# Mutating a helical minibinder against a Mytilus C1q domain-containing protein

Target, a C1q domain-containing protein from Mytilus: MPATVLFFLFLSFTFGHARECYSTKFRCCCCDINKKDNVKEKFVAFTAITTNGGRLSYGPIIYDKVVTNVGKAYSAWTGIFHAPVPGVYSFTFSLMGLYSNHIYMFLYKNHVEVTRLYTGGGSRHEVSSNTVYLALKKGDEVYTKGTAWKKLYAAEPYNLFSGVLIKKGNF

Starting design, an 80-residue minibinder: GLKEKMQILRRLIWLVRKTGNVEEIFELASEFLTEEDFEEALKRFKESLKNEDLSEVDRKDLEMLIKYVEVFIKMEKARK

Predicted complex (target, then binder):
Amino acid sequence: MPATVLFFLFLSFTFGHARECYSTKFRCCCCDINKKDNVKEKFVAFTAITTNGGRLSYGPIIYDKVVTNVGKAYSAWTGIFHAPVPGVYSFTFSLMGLYSNHIYMFLYKNHVEVTRLYTGGGSRHEVSSNTVYLALKKGDEVYTKGTAWKKLYAAEPYNLFSGVLIKKGNF
Amino acid sequence: GLKEKMQILRRLIWLVRKTGNVEEIFELASEFLTEEDFEEALKRFKESLKNEDLSEVDRKDLEMLIKYVEVFIKMEKARK
Repeated sequence: MPATVLFFLFLSFTFGHARECYSTKFRCCCCDINKKDNVKEKFVAFTAITTNGGRLSYGPIIYDKVVTNVGKAYSAWTGIFHAPVPGVYSFTFSLMGLYSNHIYMFLYKNHVEVTRLYTGGGSRHEVSSNTVYLALKKGDEVYTKGTAWKKLYAAEPYNLFSGVLIKKGNF
Repeated sequence: GLKEKMQILRRLIWLVRKTGNVEEIFELASEFLTEEDFEEALKRFKESLKNEDLSEVDRKDLEMLIKYVEVFIKMEKARK
């Protein structure tokens, strides 16, 4: 009786629906197809905020209030995200500047500016944000910089830096 | 405050690492931080390095910060 059921499941597997996992509890033959060297998942995601309203310097902005840091790839010591694995990542960053004050914020990959934000000239504090997708290699650094000596409007948590690994791989 | 000074110092040290302009950036750092500030920063970074829960990324960043603060302290003392 059980051997007959296994035999029909095996035939059904080979006939035309080879990707089906009808042998679920017996042996996960479909799982072998899905478990080839691509099963290793890496969870990398961070969100960090700065409420530091002091003057910016020439280096990376340090978002010292860490909301999330899965994979521990973001360092609040330097404000730098360090890619732990090659892959495609998404990054979002936001800038809230003081009213009537022109300020830029730049997203860098290693030493190369990728994109920038700007606020200024308005009669109210303004917010700007961008999201980018970056193909990174292991050890690539992603961070933001702002116009030196300018200040963020940082009384509220408007200034954030976040990122997430979308897919591990060499792209 | 101290929090702001520490963030300025960290940003300037990163800039030294990336450019190699140690002397120029030390002069800039000295406009905002005293020798006491450098010594306090060094103390805090070394205490933080003792945290057994540090990630590899955090450990490497702290070690880099310590290295350059020690350089700045030496340069500040040499000016006296």

The site consisted mostly of target loops, flanked by a few strand residues. Binder helix 1 ran along the target stretch from N52 to D64 and reached across to the target's H111, E141 and Y143. Binder helices 3 and 4 faced a second stretch, from K72 to H82, which included the target's W77.

All structures here were computed rather than measured, as was every verdict on whether a mutation strengthened binding, weakened it or left it alone. Each variant was built on the running best and compared with it.

## Helices 1 and 4 across the site

The first variant combined L15V and L62F, and it was predicted to bind more weakly than the starting design. Binder L15 in helix 1 had rested against target Y58, and binder L62 in helix 4 against target W77. Valine has less reach than leucine and suits a helix less well, while phenylalanine needs more room. The variant could not be placed reliably on the target, and either mutation may have been responsible.

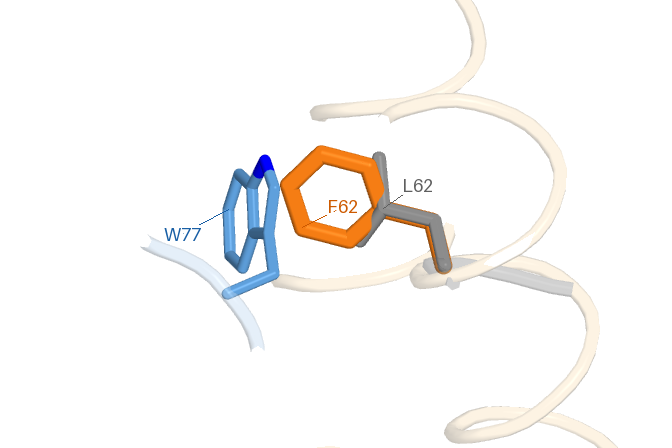
L62F beside target W77, with the variant laid onto the earlier design's pose, the old side chain in gray, the new one in orange and the target in blue. Dashes in these pictures mark polar contacts in a single prediction; only those that persist from model to model count as bonds in the text.

Predicted binding also weakened with R11K and L62S, so the starting design remained the running best. In helix 1, binder R11 had lain against target S57 and hydrogen-bonded to the backbone of target P60. Lysine keeps the charge but lacks arginine's flat, branched hydrogen-bonding group, and serine at 62 offers little nonpolar surface to target W77. Both were plausible costs, though no dependable complex emerged to check them against.

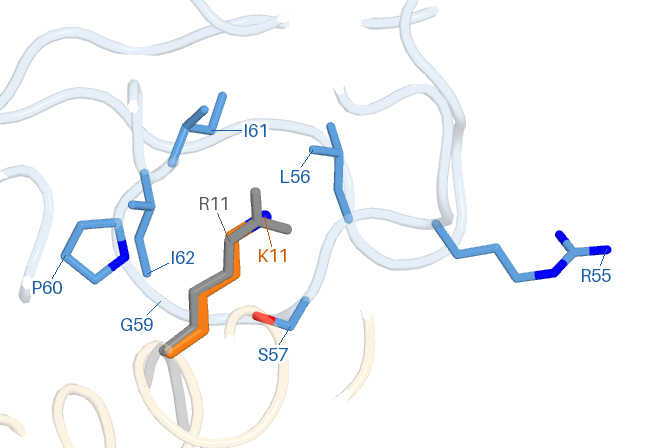
R11K, overlaid on the earlier design's pose, near target R55, S57, P60 and I62.

With K18I and E39K, the design was predicted to bind more tightly. Binder residue 18, toward the end of helix 1, touched target H111 both as lysine and as isoleucine. Binder residue 39, in helix 3, had no lasting contact with the target in either form. Isoleucine may have suited the histidine ring, or the charge reversal may have acted indirectly, but the contacts did not explain the gain. Both mutations were carried forward.

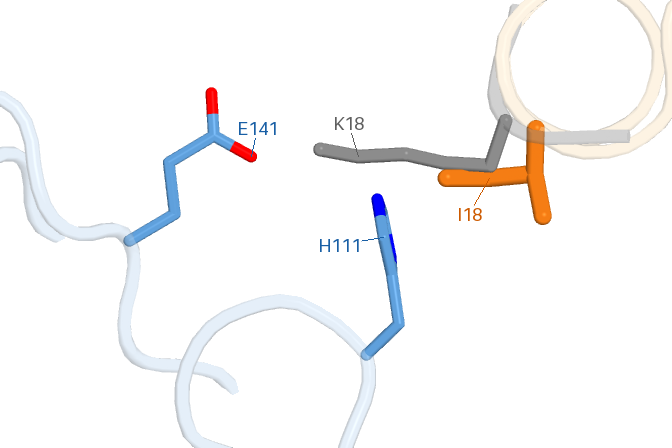
K18I with target H111 and E141.

V57I together with K80R left predicted binding about the same. In helix 4, binder V57 had touched target H82, and the larger isoleucine also reached target A73. The contact between binder L15 and target Y58 reappeared as well, while residue 80, at the binder's tail, had no steady partner before or after. The added contacts brought no clear benefit, and neither mutation was kept.

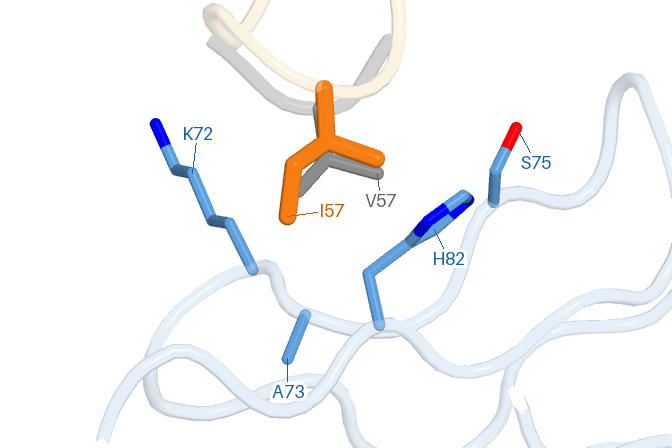
V57I among target K72, A73, S75 and H82.

## Around the target's W77

Two helix 3 mutations, F45V and S48W, gave a variant predicted to bind far more weakly. Binder F45 and S48 had both sat against target W77. One mutation removed an aromatic ring and the other put a very large ring where a small side chain had been, which could have opened a gap and caused crowding at once. No trustworthy binding mode was found, and their effects could not be separated.

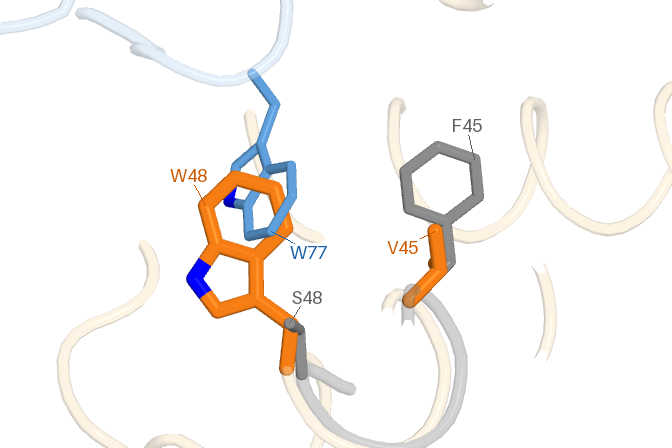
S48W and F45V around target W77, superimposed on the earlier design's pose.

Next came L62F alone, and modelled binding was much weaker than for the running best. Binder L62 had contacted target W77, whereas the phenylalanine variant settled into no convincing position. This time the loss belonged to one mutation. Since both residues are hydrophobic, shape was the likely issue: a rigid ring probably could not fit where the branched leucine had.

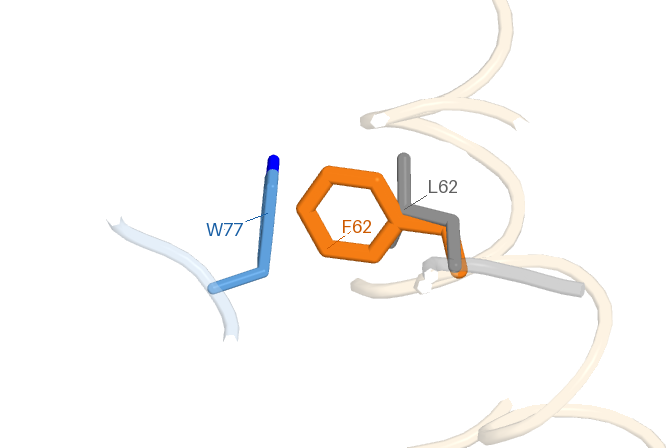
L62F next to target W77, shown on the earlier design's pose.

The variant carrying S55Y and D58Y was expected to bind far more weakly. Binder S55, in the loop before helix 4, had touched target K72. Binder D58, in that helix, had hydrogen-bonded to target S75 while leaning on target W77. Short polar side chains let a binder come close to a loop, and tyrosines may have blocked that approach. Their own contacts remained uncertain, as did each one's share of the loss.

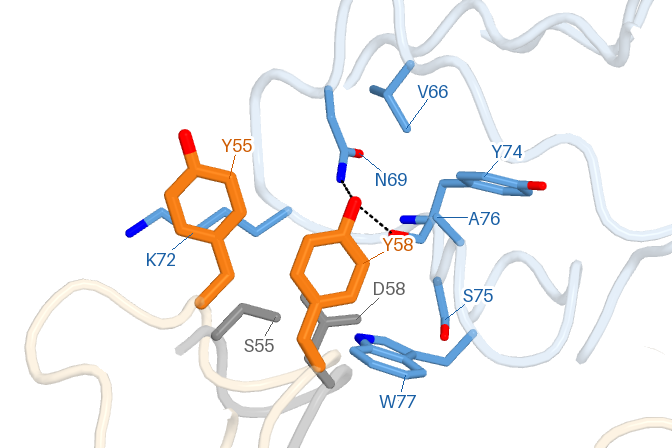
D58Y and S55Y with target residues including K72, S75 and W77.

D61L, a single mutation in helix 4, sharply weakened predicted binding. Binder D61 had formed hydrogen bonds with target S75, T78 and H82, and the leucine variant yielded no reliable complex. Leucine both removed those bonds and brought a bulky nonpolar group up against polar side chains. A poor fit for that group was a plausible cause, although this variant alone could not distinguish the two effects.

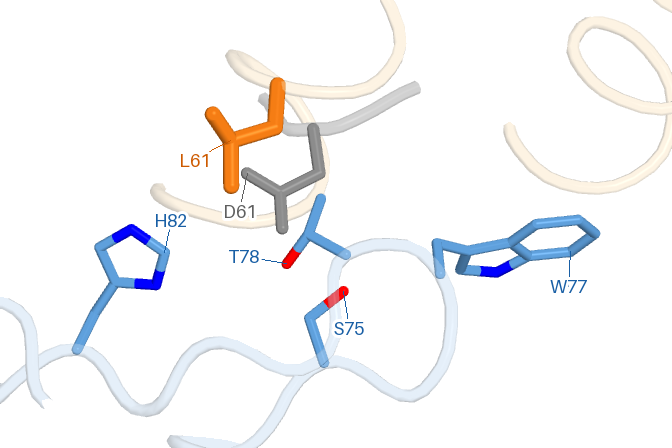
D61L facing target S75, W77, T78 and H82.

Pairing D58W with L65V likewise produced a design predicted to bind much more weakly. Both helix 4 residues had bordered target W77, and their replacements could not be located with confidence. Tryptophan at 58 could not copy aspartate's hydrogen bond to target S75, and valine at 65 had less reach than leucine. Large aromatics at binder position 58 had now appeared in two losses, though each time with a second mutation.

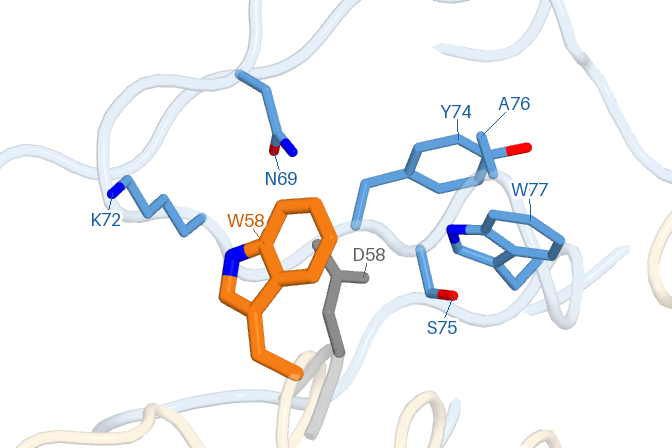
D58W near target K72, Y74, S75 and W77.

## Helix 1 and the neighbouring face of helix 4

When I18Y was tried alone, the design was predicted to bind more weakly. Binder I18 had rested on target H111. Tyrosine can stack with histidine in principle, but no credible pose supported that here. The ring may have been too broad or rigid for a spot that had accommodated both lysine and isoleucine.

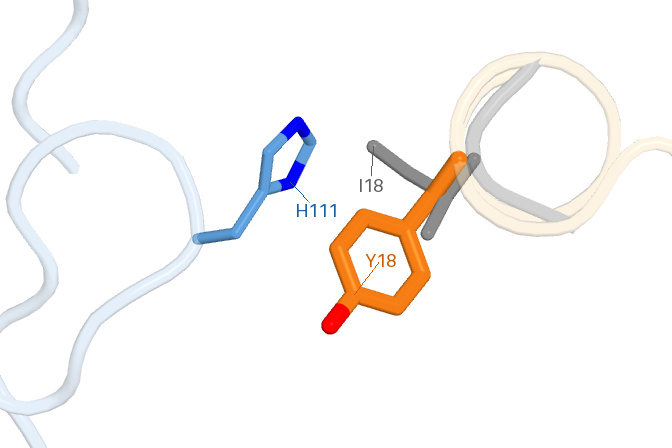
I18Y beside target H111.

For R10F plus W14F, both in helix 1, the prediction was far weaker binding. Binder R10 had lain across target I62 and W77, linking the two loop stretches, while binder W14 had covered target G59, P60 and Y143. Phenylalanine has neither arginine's flexible length nor tryptophan's broad face, so either mutation could have spoiled the fit. The new arrangement was too uncertain to interpret.

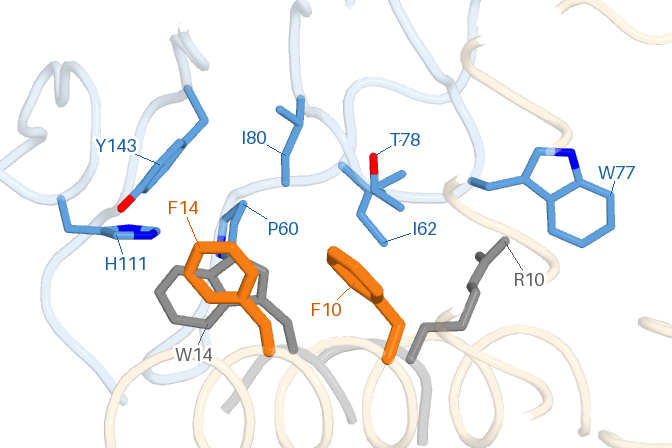
W14F and R10F with target residues including P60, I62, W77 and Y143.

The single mutant L65Q was also computed to bind far more weakly. Binder L65 in helix 4 had been part of the nonpolar surface around target W77, and with glutamine there the binder found no well-defined position. Glutamine is roughly similar in size but ends in a polar amide, which suggested that this position needed hydrophobic character.

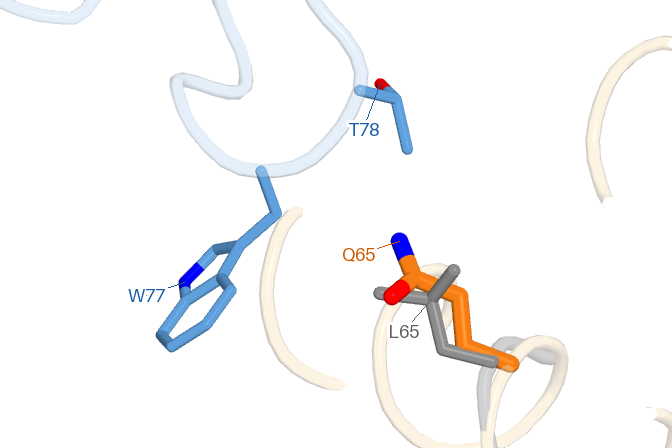
L65Q alongside target W77 and T78.

R17H and I18K came together, and the variant was predicted to bind more tightly. Previously, binder R17 had formed a salt bridge with target E141 and binder I18 had touched target H111. Afterwards, H17 had no steady target contact, and the restored K18 took over the salt bridge.

Other contacts shifted too. Binder E4 gained a hydrogen bond to the backbone of target R55, binder R11 settled against target P60, and binder W14 reached target I80, while binder D61 lost its hydrogen bond to target H82. This hinted that helix 1 had seated itself a little differently, though neither mutation could be credited alone. Lysine's value at 18 may have depended on its neighbour, since it had not paired with target E141 in the starting design. This variant became the running best.

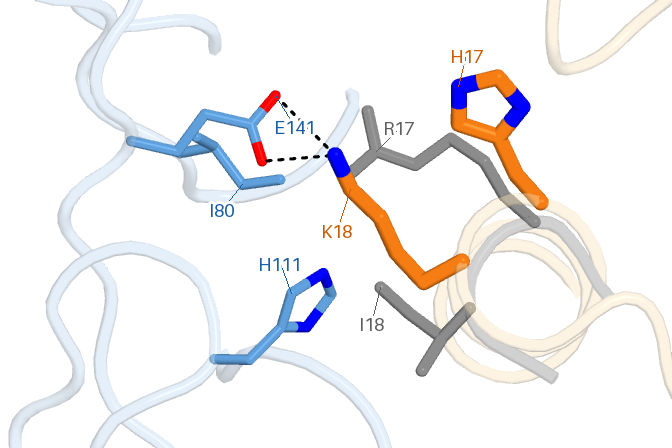
I18K and R17H with target I80, H111 and E141.

## Helix 4 opposite the target's T78

M64L made predicted binding much weaker. Binder M64 had only grazed target T78, and the leucine variant gave no dependable pose. So light a contact did not explain so large a loss. Methionine's flexible, unbranched chain may have mattered for the local fit or for the binder's own packing.

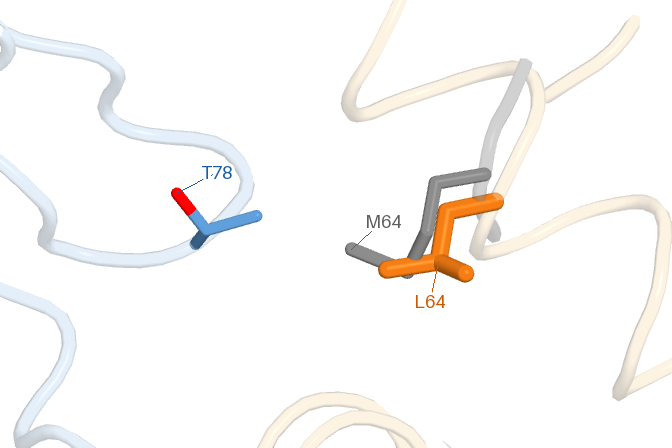
M64L opposite target T78.

With D61G, the design was predicted to bind far more tightly, and the mutation was kept. Binder D61 had pressed against target T78 and hydrogen-bonded to target S75 and T78, whereas glycine only brushed T78. Meanwhile, binder D58 came to rest against target S75, and binder R11 gained a hydrogen bond to target S57.

Glycine usually costs a helix some stability, but removing the side chain may have allowed a closer approach, or avoided the cost of partly burying a charge. Read alongside D61L, this suggested that the aspartate's hydrogen bonds were dispensable and that leucine's problem had been its bulk.

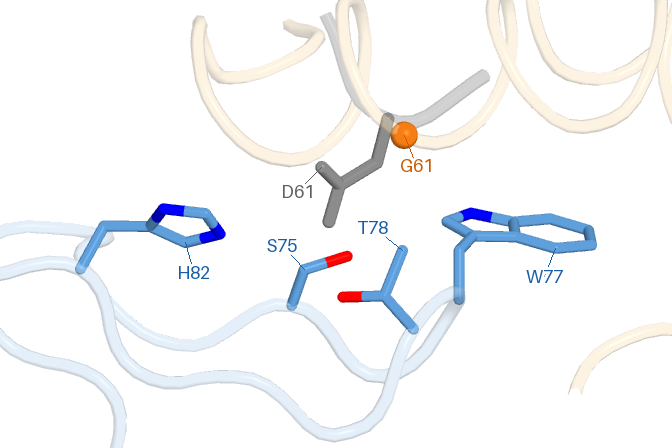
D61G facing target S75, W77, T78 and H82.

## The whole interface

The best design overall: GLKEKMQILRRLIWLVHKTGNVEEIFELASEFLTEEDFKEALKRFKESLKNEDLSEVDRKGLEMLIKYVEVFIKMEKARK

This design carried R17H, E39K and D61G, with position 18 back at its original lysine. It was predicted to bind far more tightly than the starting design, and its interface was modelled with confidence. Helix 2 also took part, with binder L28 against target Y58 and W149, and binder F32 against target R55 and W149.

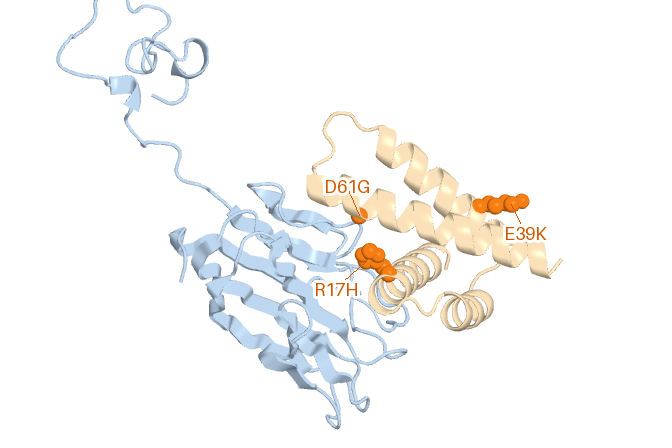
The whole final complex, with the target in pale blue, the binder in pale orange and the side chains that differ from the start as orange spheres.

The predictions favored a closely fitted, largely hydrophobic cradle for target W77, built from binder R10, F45, S48, D58, L62 and L65. The clearest evidence was for the two leucines, since a ring at 62 or an amide at 65 was enough for a large predicted loss. Facing target K72, S75 and T78, the preferred binder residues were small: serine at 55, a hydrogen-bonding aspartate at 58 and glycine at 61. Methionine was preferred over leucine at 64.

Along helix 1, the favored design placed W14 over target G59, P60 and Y143, L15 on target Y58, and R11 along the target loop from R55 to P60. Binder Q7 hydrogen-bonded to target N52, and binder K3, E4 and K18 formed salt bridges with target D64, R55 and E141, respectively. These roles rested mostly on modelled contacts and paired mutations, so they were less certain.

Above all, the predictions argued against adding bulk around target W77 and its loop, or making the hydrophobic cradle more polar. At binder position 61, they favored having no side chain at all, even at the price of hydrogen bonds.